The target was a bacterial DUF4143 domain-containing protein, possibly a single domain of it. Its site combined two loop regions, one face of a helix and nearby strand residues.

Target sequence: MVNFILENAEGKVVGIEVKASSTVTGRDFKGLHALSEAIGKRFHRGIVLYTGTENIPFGKYLHALPVSYLWTYGTKKQNRK

Starting antibody Fv: VH: QVQLKESGPGLVAPSQSLSITCTVSGFSLTSYNVNWVRQPPGKGLEWLGMIDSGGTTDYNSALKSRLSISKDNSKSQVFLKMNSLHTDDTARYYCARVSKFSADYWGQGTTLTVSS VL: DIQMTQSPASLSASVGETVTITCRASGNIYKFVAWYQQKQGKSPQLLVYYASNLADGVPSRFSGSGSGTQYSLKINSLQPEDFGSYYCQHSYDTERTFGGGTKLEIK

A model of the two together, with the target as the first chain:
């Protein structure tokens, strides 16, 4: 289940999952894969925010990013409710 | 230099308990996860479990009732405990650092023999 | 639980040949697979992560590929030091299971 969906004026979509753990598995991207399949070319990026320290790209479109990135990066692009 | 080194008892009797210590250097246990993996003589690799940087553990479900993984971040040590040993638990036991969902550095392993 | 079926279990080849080892996952693992080499008497070493990324220091004659349920490790121009065992491992689920291994023997 994707926690946040961000959409720009052109209809491009970023999906964000949040995990309160430093352990991430490929299953944590399942909701992002489902979103990508549902919206096709509108899918821009899928992000899992987690409590680990590595910024990990998985191909062009999927990332695992530290939740600390929200305040060290200086932007709020990966919002959390 | 990233290094991991396992230290254990070598020989243990059946029904007793195993305690193995993995001592790490060159990285912080608060930044990386650590896997435990074993290899019986002449056989393949078996994942035992993992402890993440925050201290959360996951275990091989077939062994979960007998396994406990813990760590001491200040001593740079990860601990594997296994209860109720069988002769089938005879193996080489490894700890390994996890980066990018993969075990990128491994210890040399320590051999456990379970025999009466 | 995702099970990894690795084939072949053993393989003999000559120096200079190209060999391919495969792993089949029991469900889609979305490229969350790593490959390891274990030389006799030594610890495993990471070769490939996320299906196709070479680990640091790994010779370019190694390559990984695949998607969905089927993944491969290819060794071009086999060298004498490539003798040993090879294992795949998924990281799609909590249980990070290994394939059964492939023993590569150099003729």

HC and LC mark the antibody's heavy and light chains, each numbered sequentially, and residues without a prefix belong to the target. At the start, CDR-H2 met the polar loop S21–T23, CDR-H1 and CDR-H3 reached T53 and E54, and CDR-L3 sat at the helix beginning at G26. Both chains touched a hydrophobic patch formed by V24, F29, I56 and F58. Every structure and effect described here came from computer prediction, with nothing measured in a laboratory. Each variant was compared with the best design so far, called the reference.

The mutation LC Y92->R, in CDR-L3, made predicted affinity fall sharply. The tyrosine had rested against G26 and R27, with its backbone hydrogen-bonded to both and to T25. The variant could not be placed reliably on the target, so repulsion between the new arginine and R27 was only a possible explanation.

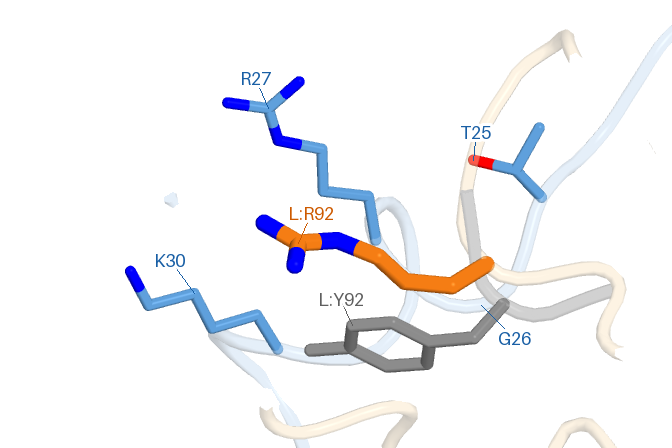
LC Y92->R near T25, G26, R27 and K30, with the old side chain gray, the new one orange and target residues blue. The close-ups each come from a single predicted structure, whose polar contacts are dashed; only those that persist from model to model count as bonds in the text.

With the opposite charge, LC Y92->E was predicted to bind worse. Glutamate might have paired with R27, but again no dependable pose emerged. That both charges lost ground suggested a need for the tyrosine's packing surface, and the starting design remained the reference.

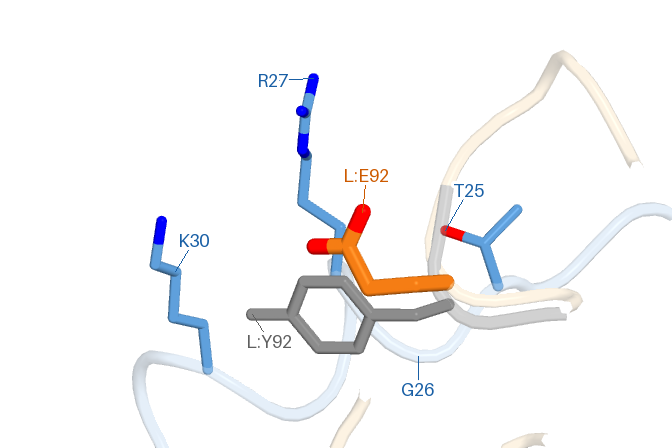
LC Y92->E beside target T25, G26, R27 and K30.

In CDR-H2, HC D58->T raised predicted affinity and was carried forward. The aspartate had only grazed T23, and threonine made no lasting target contact, so the contacts did not explain the gain. Removing a charge from the rim of the interface may have helped.

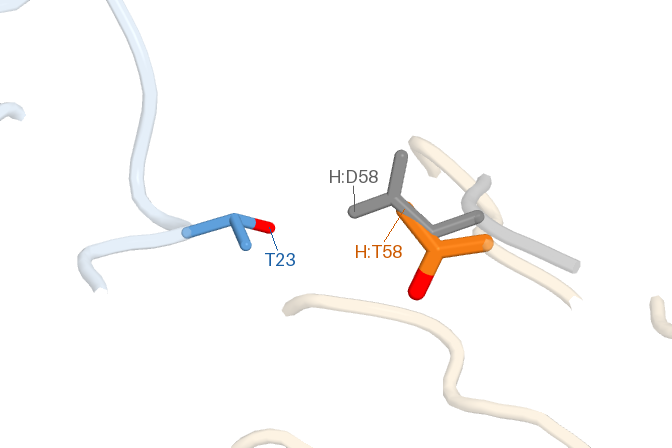
HC D58->T shown with target T23.

The CDR-L1 variant LC Y30->L was predicted to bind better and became the reference. Tyrosine had leaned on H33 alone, whereas leucine touched both K30 and H33, about a helical turn apart. The branched side chain perhaps fitted this face more closely, enough to outweigh the loss of hydrogen bonds between HC S53 and S22.

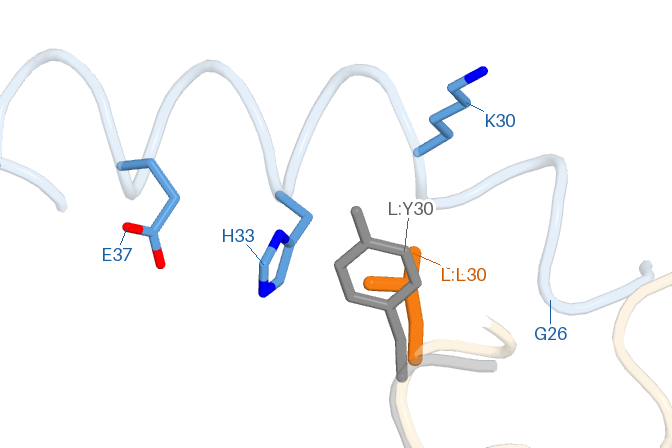
LC Y30->L with target G26, K30, H33 and E37.

Predicted affinity held steady with LC Y50->L in CDR-L2, and the mutation was not kept. Leucine lay against F58 as tyrosine had. Changes elsewhere may have cancelled out: among them, LC K31 gained contact with F58, while HC F101 lost its hold on F29 and F58.

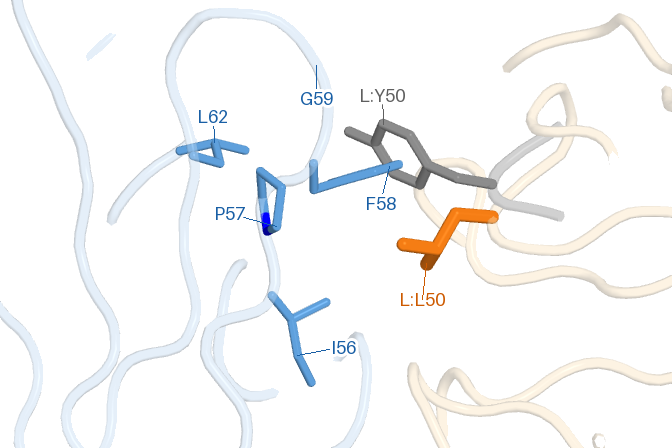
LC Y50->L near target I56, F58, G59 and L62.

When HC F101->M was made in CDR-H3, predicted affinity rose, giving a new reference. The ring had been touching V24, T25, F29 and F58, and methionine retained all but F29. HC D52 also stopped packing against T23, and LC Y92 lost its hydrogen bond to T25. These losses could not account for the gain, though a flexible nonpolar chain may have settled into the patch with less strain.

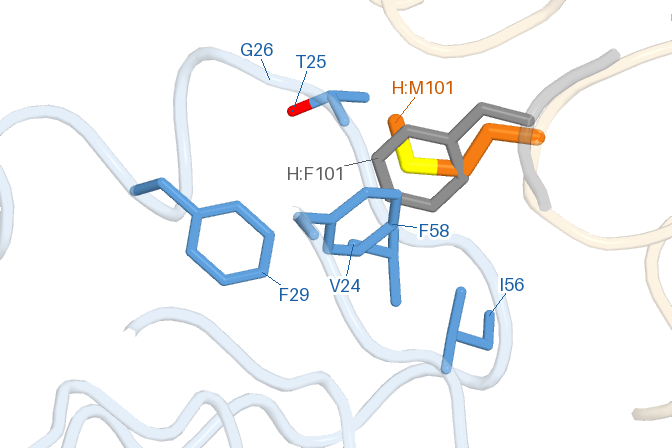
HC F101->M among target V24, T25, F29 and F58.

The CDR-H1 variant HC S31->Q was predicted to bind about as well as the reference, so serine stayed. Both residues touched T53 and hydrogen-bonded to it through their backbone, an interaction to which a longer polar side chain apparently added little.

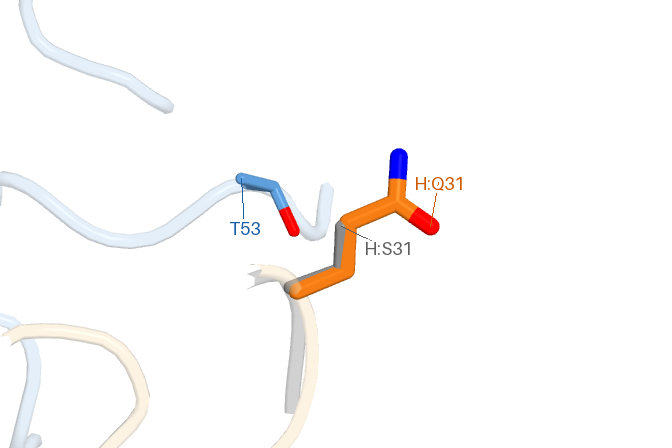
HC S31->Q next to target T53.

HC S53->A, in CDR-H2, left predicted affinity essentially unchanged and was set aside. In the current reference, the serine again bonded to S22 through both backbone and hydroxyl. Alanine kept only the backbone bond, and HC D52 lost its bond to the T23 backbone. Such bonds may have been worth little because water can replace them.

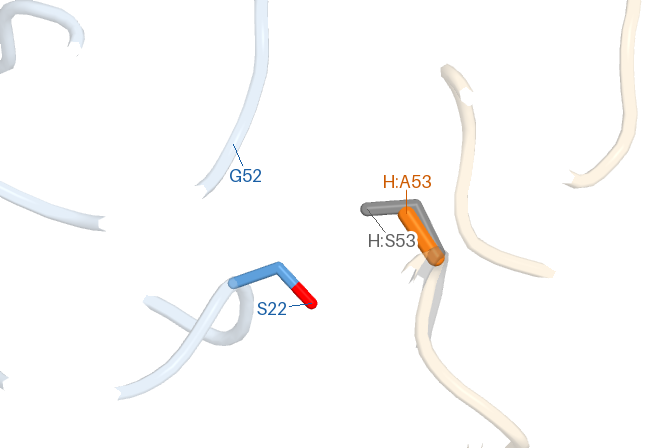
HC S53->A with target S22 and G52.

Back in CDR-L1, LC L30->W made no clear difference to predicted affinity, and leucine was retained. Tryptophan touched H33 but gave up K30. Its broad ring may have compensated, which suggested that contact with K30 was not essential.

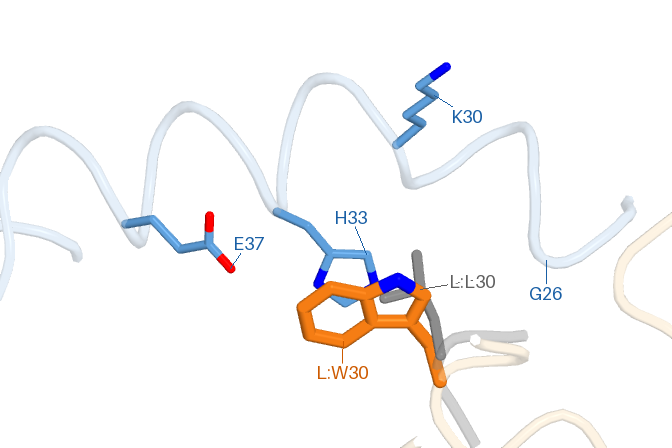
LC L30->W alongside target G26, K30, H33 and E37.

With LC R96->T in CDR-L3, predicted affinity stayed level and the reference stood. Arginine had donated a hydrogen bond to the V24 backbone, while the shorter threonine had no persistent partner on the target. LC Y92 regained its backbone bond to T25, possibly offsetting the loss.

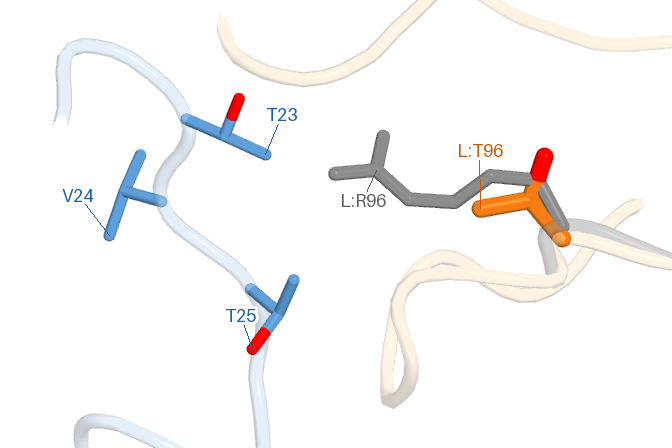
LC R96->T near target T23, V24 and T25.

The variant LC F32->L, in CDR-L1, was predicted to bind worse and was dropped. Phenylalanine had spanned G26, F29 and F58, bridging helix and strand, but leucine reached only F58. The backbone bond from LC S91 to G26 also disappeared, as did contacts with K30 and I56, despite new ones at N55 and G59. The ring probably helped seat the light chain against the helix.

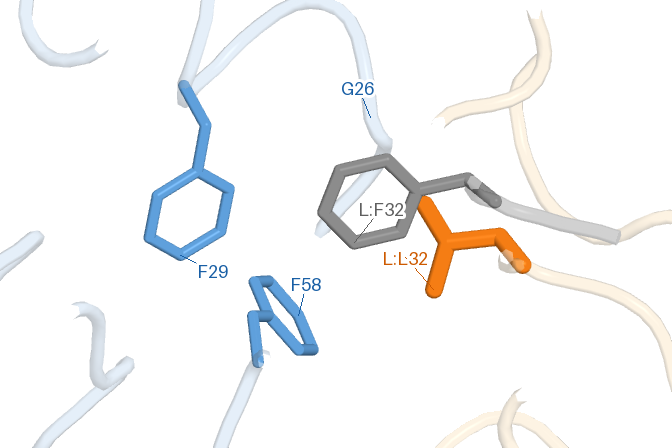
LC F32->L with target G26, F29 and F58.

Removing a CDR-H1 side chain by HC S31->G had little effect on predicted affinity, and the reference was unchanged. Glycine no longer nestled against T53 but preserved the backbone hydrogen bond. Together with the glutamine variant, this implied that the position worked mainly through its main chain.

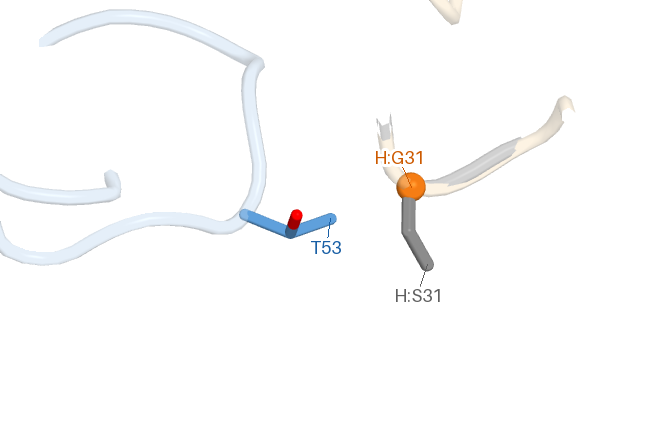
HC S31->G beside target T53.

In CDR-L3, LC S91->T was predicted to bind much like the reference and was not adopted. Either residue formed the same backbone-to-backbone hydrogen bond with G26, so the added methyl group seemed to be tolerated without contributing.

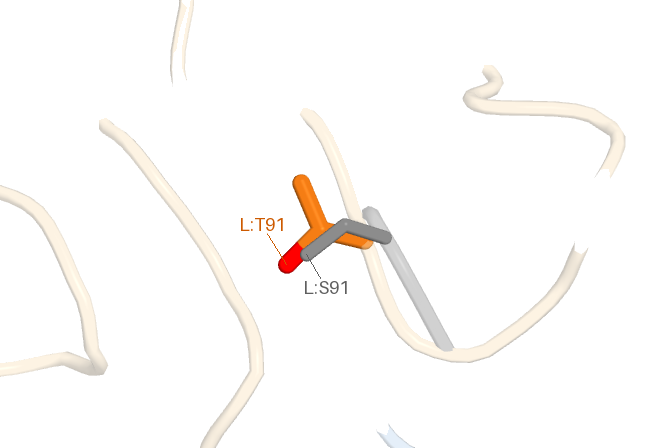
LC S91->T, with no target residue close enough to be drawn.

The CDR-H3 mutation HC M101->K caused a steep fall in predicted affinity, so methionine stayed. Lysine still touched V24 and F58 but lost T25, while HC D52 lost its bond to the T23 backbone and LC L30 left K30. Since lysine and methionine are similarly long and flexible, the likely cost was placing a charge against a hydrophobic patch.

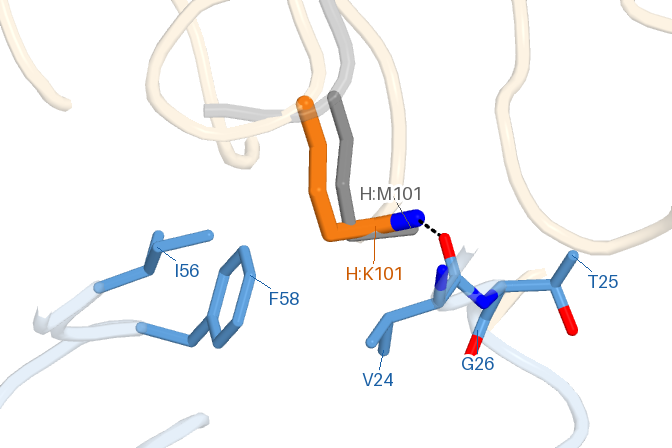
HC M101->K among target V24, T25, I56 and F58.

With the neutral CDR-L3 replacement LC Y92->Q, predicted affinity fell, and tyrosine was kept. Glutamine preserved the backbone bonds to G26 and R27 and still lay against G26, but no longer packed against R27. A new bond from HC N33 to the S22 backbone did not make up the difference.

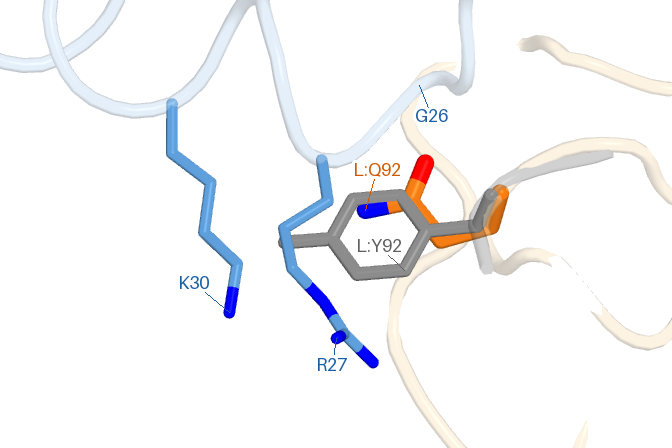
LC Y92->Q near target G26, R27 and K30.

At the same position, LC Y92->T was predicted to bind far worse and was discarded. Threonine likewise kept the backbone bonds and the G26 contact while losing the packing against R27. The contacts did not show why it fared worse than glutamine, though its short, branched shape may have mattered. All four replacements were consistent with a preference for a broad aromatic ring here.

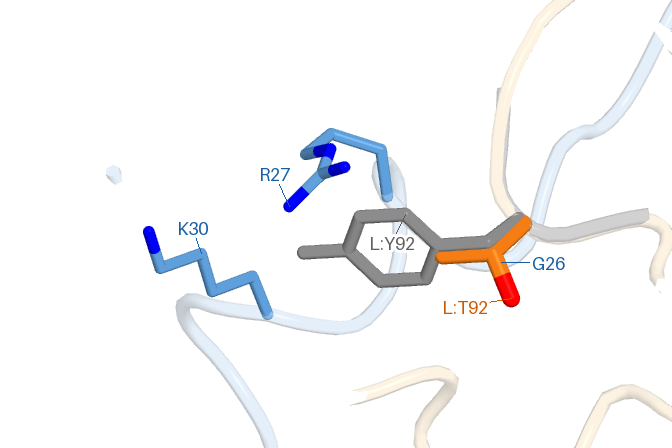
LC Y92->T with target G26, R27 and K30.

The best design overall combined HC D58->T, LC Y30->L and HC F101->M. It was predicted to bind far better than the starting antibody, with a confidently modelled interface.

Final antibody Fv: VH: QVQLKESGPGLVAPSQSLSITCTVSGFSLTSYNVNWVRQPPGKGLEWLGMIDSGGTTTYNSALKSRLSISKDNSKSQVFLKMNSLHTDDTARYYCARVSKMSADYWGQGTTLTVSS VL: DIQMTQSPASLSASVGETVTITCRASGNILKFVAWYQQKQGKSPQLLVYYASNLADGVPSRFSGSGSGTQYSLKINSLQPEDFGSYYCQHSYDTERTFGGGTKLEIK

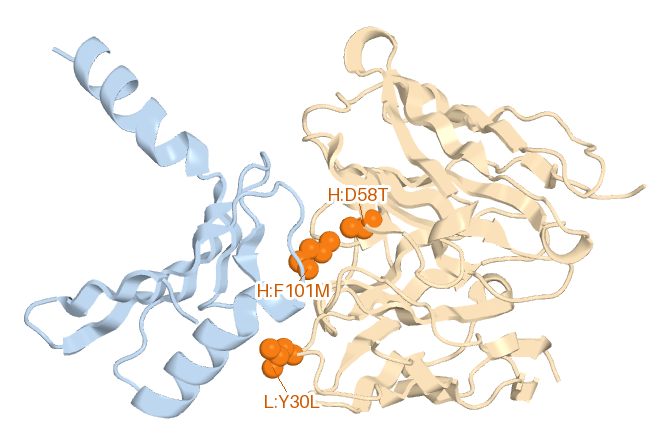
The whole final complex, with the target pale blue, the binder pale orange and side chains that differ from the start as orange spheres.

Against this target, the predictions favored an interface carried by three side chains: an uncharged, hydrophobic HC 101 against V24 and F58, with methionine the best tried; an aromatic LC 32 spanning G26, F29 and F58; and tyrosine at LC 92 against G26 and R27. At the rim, they preferred leucine or tryptophan to tyrosine at LC 30, and threonine to aspartate at HC 58. HC 31, HC 53 and LC 91 tolerated the replacements tried while keeping their backbone bonds, and LC 50 and LC 96 each accepted a smaller residue. The changes to avoid, by these predictions, were a charged side chain such as lysine at HC 101, a smaller aliphatic residue at LC 32, and a charged or smaller polar residue at LC 92.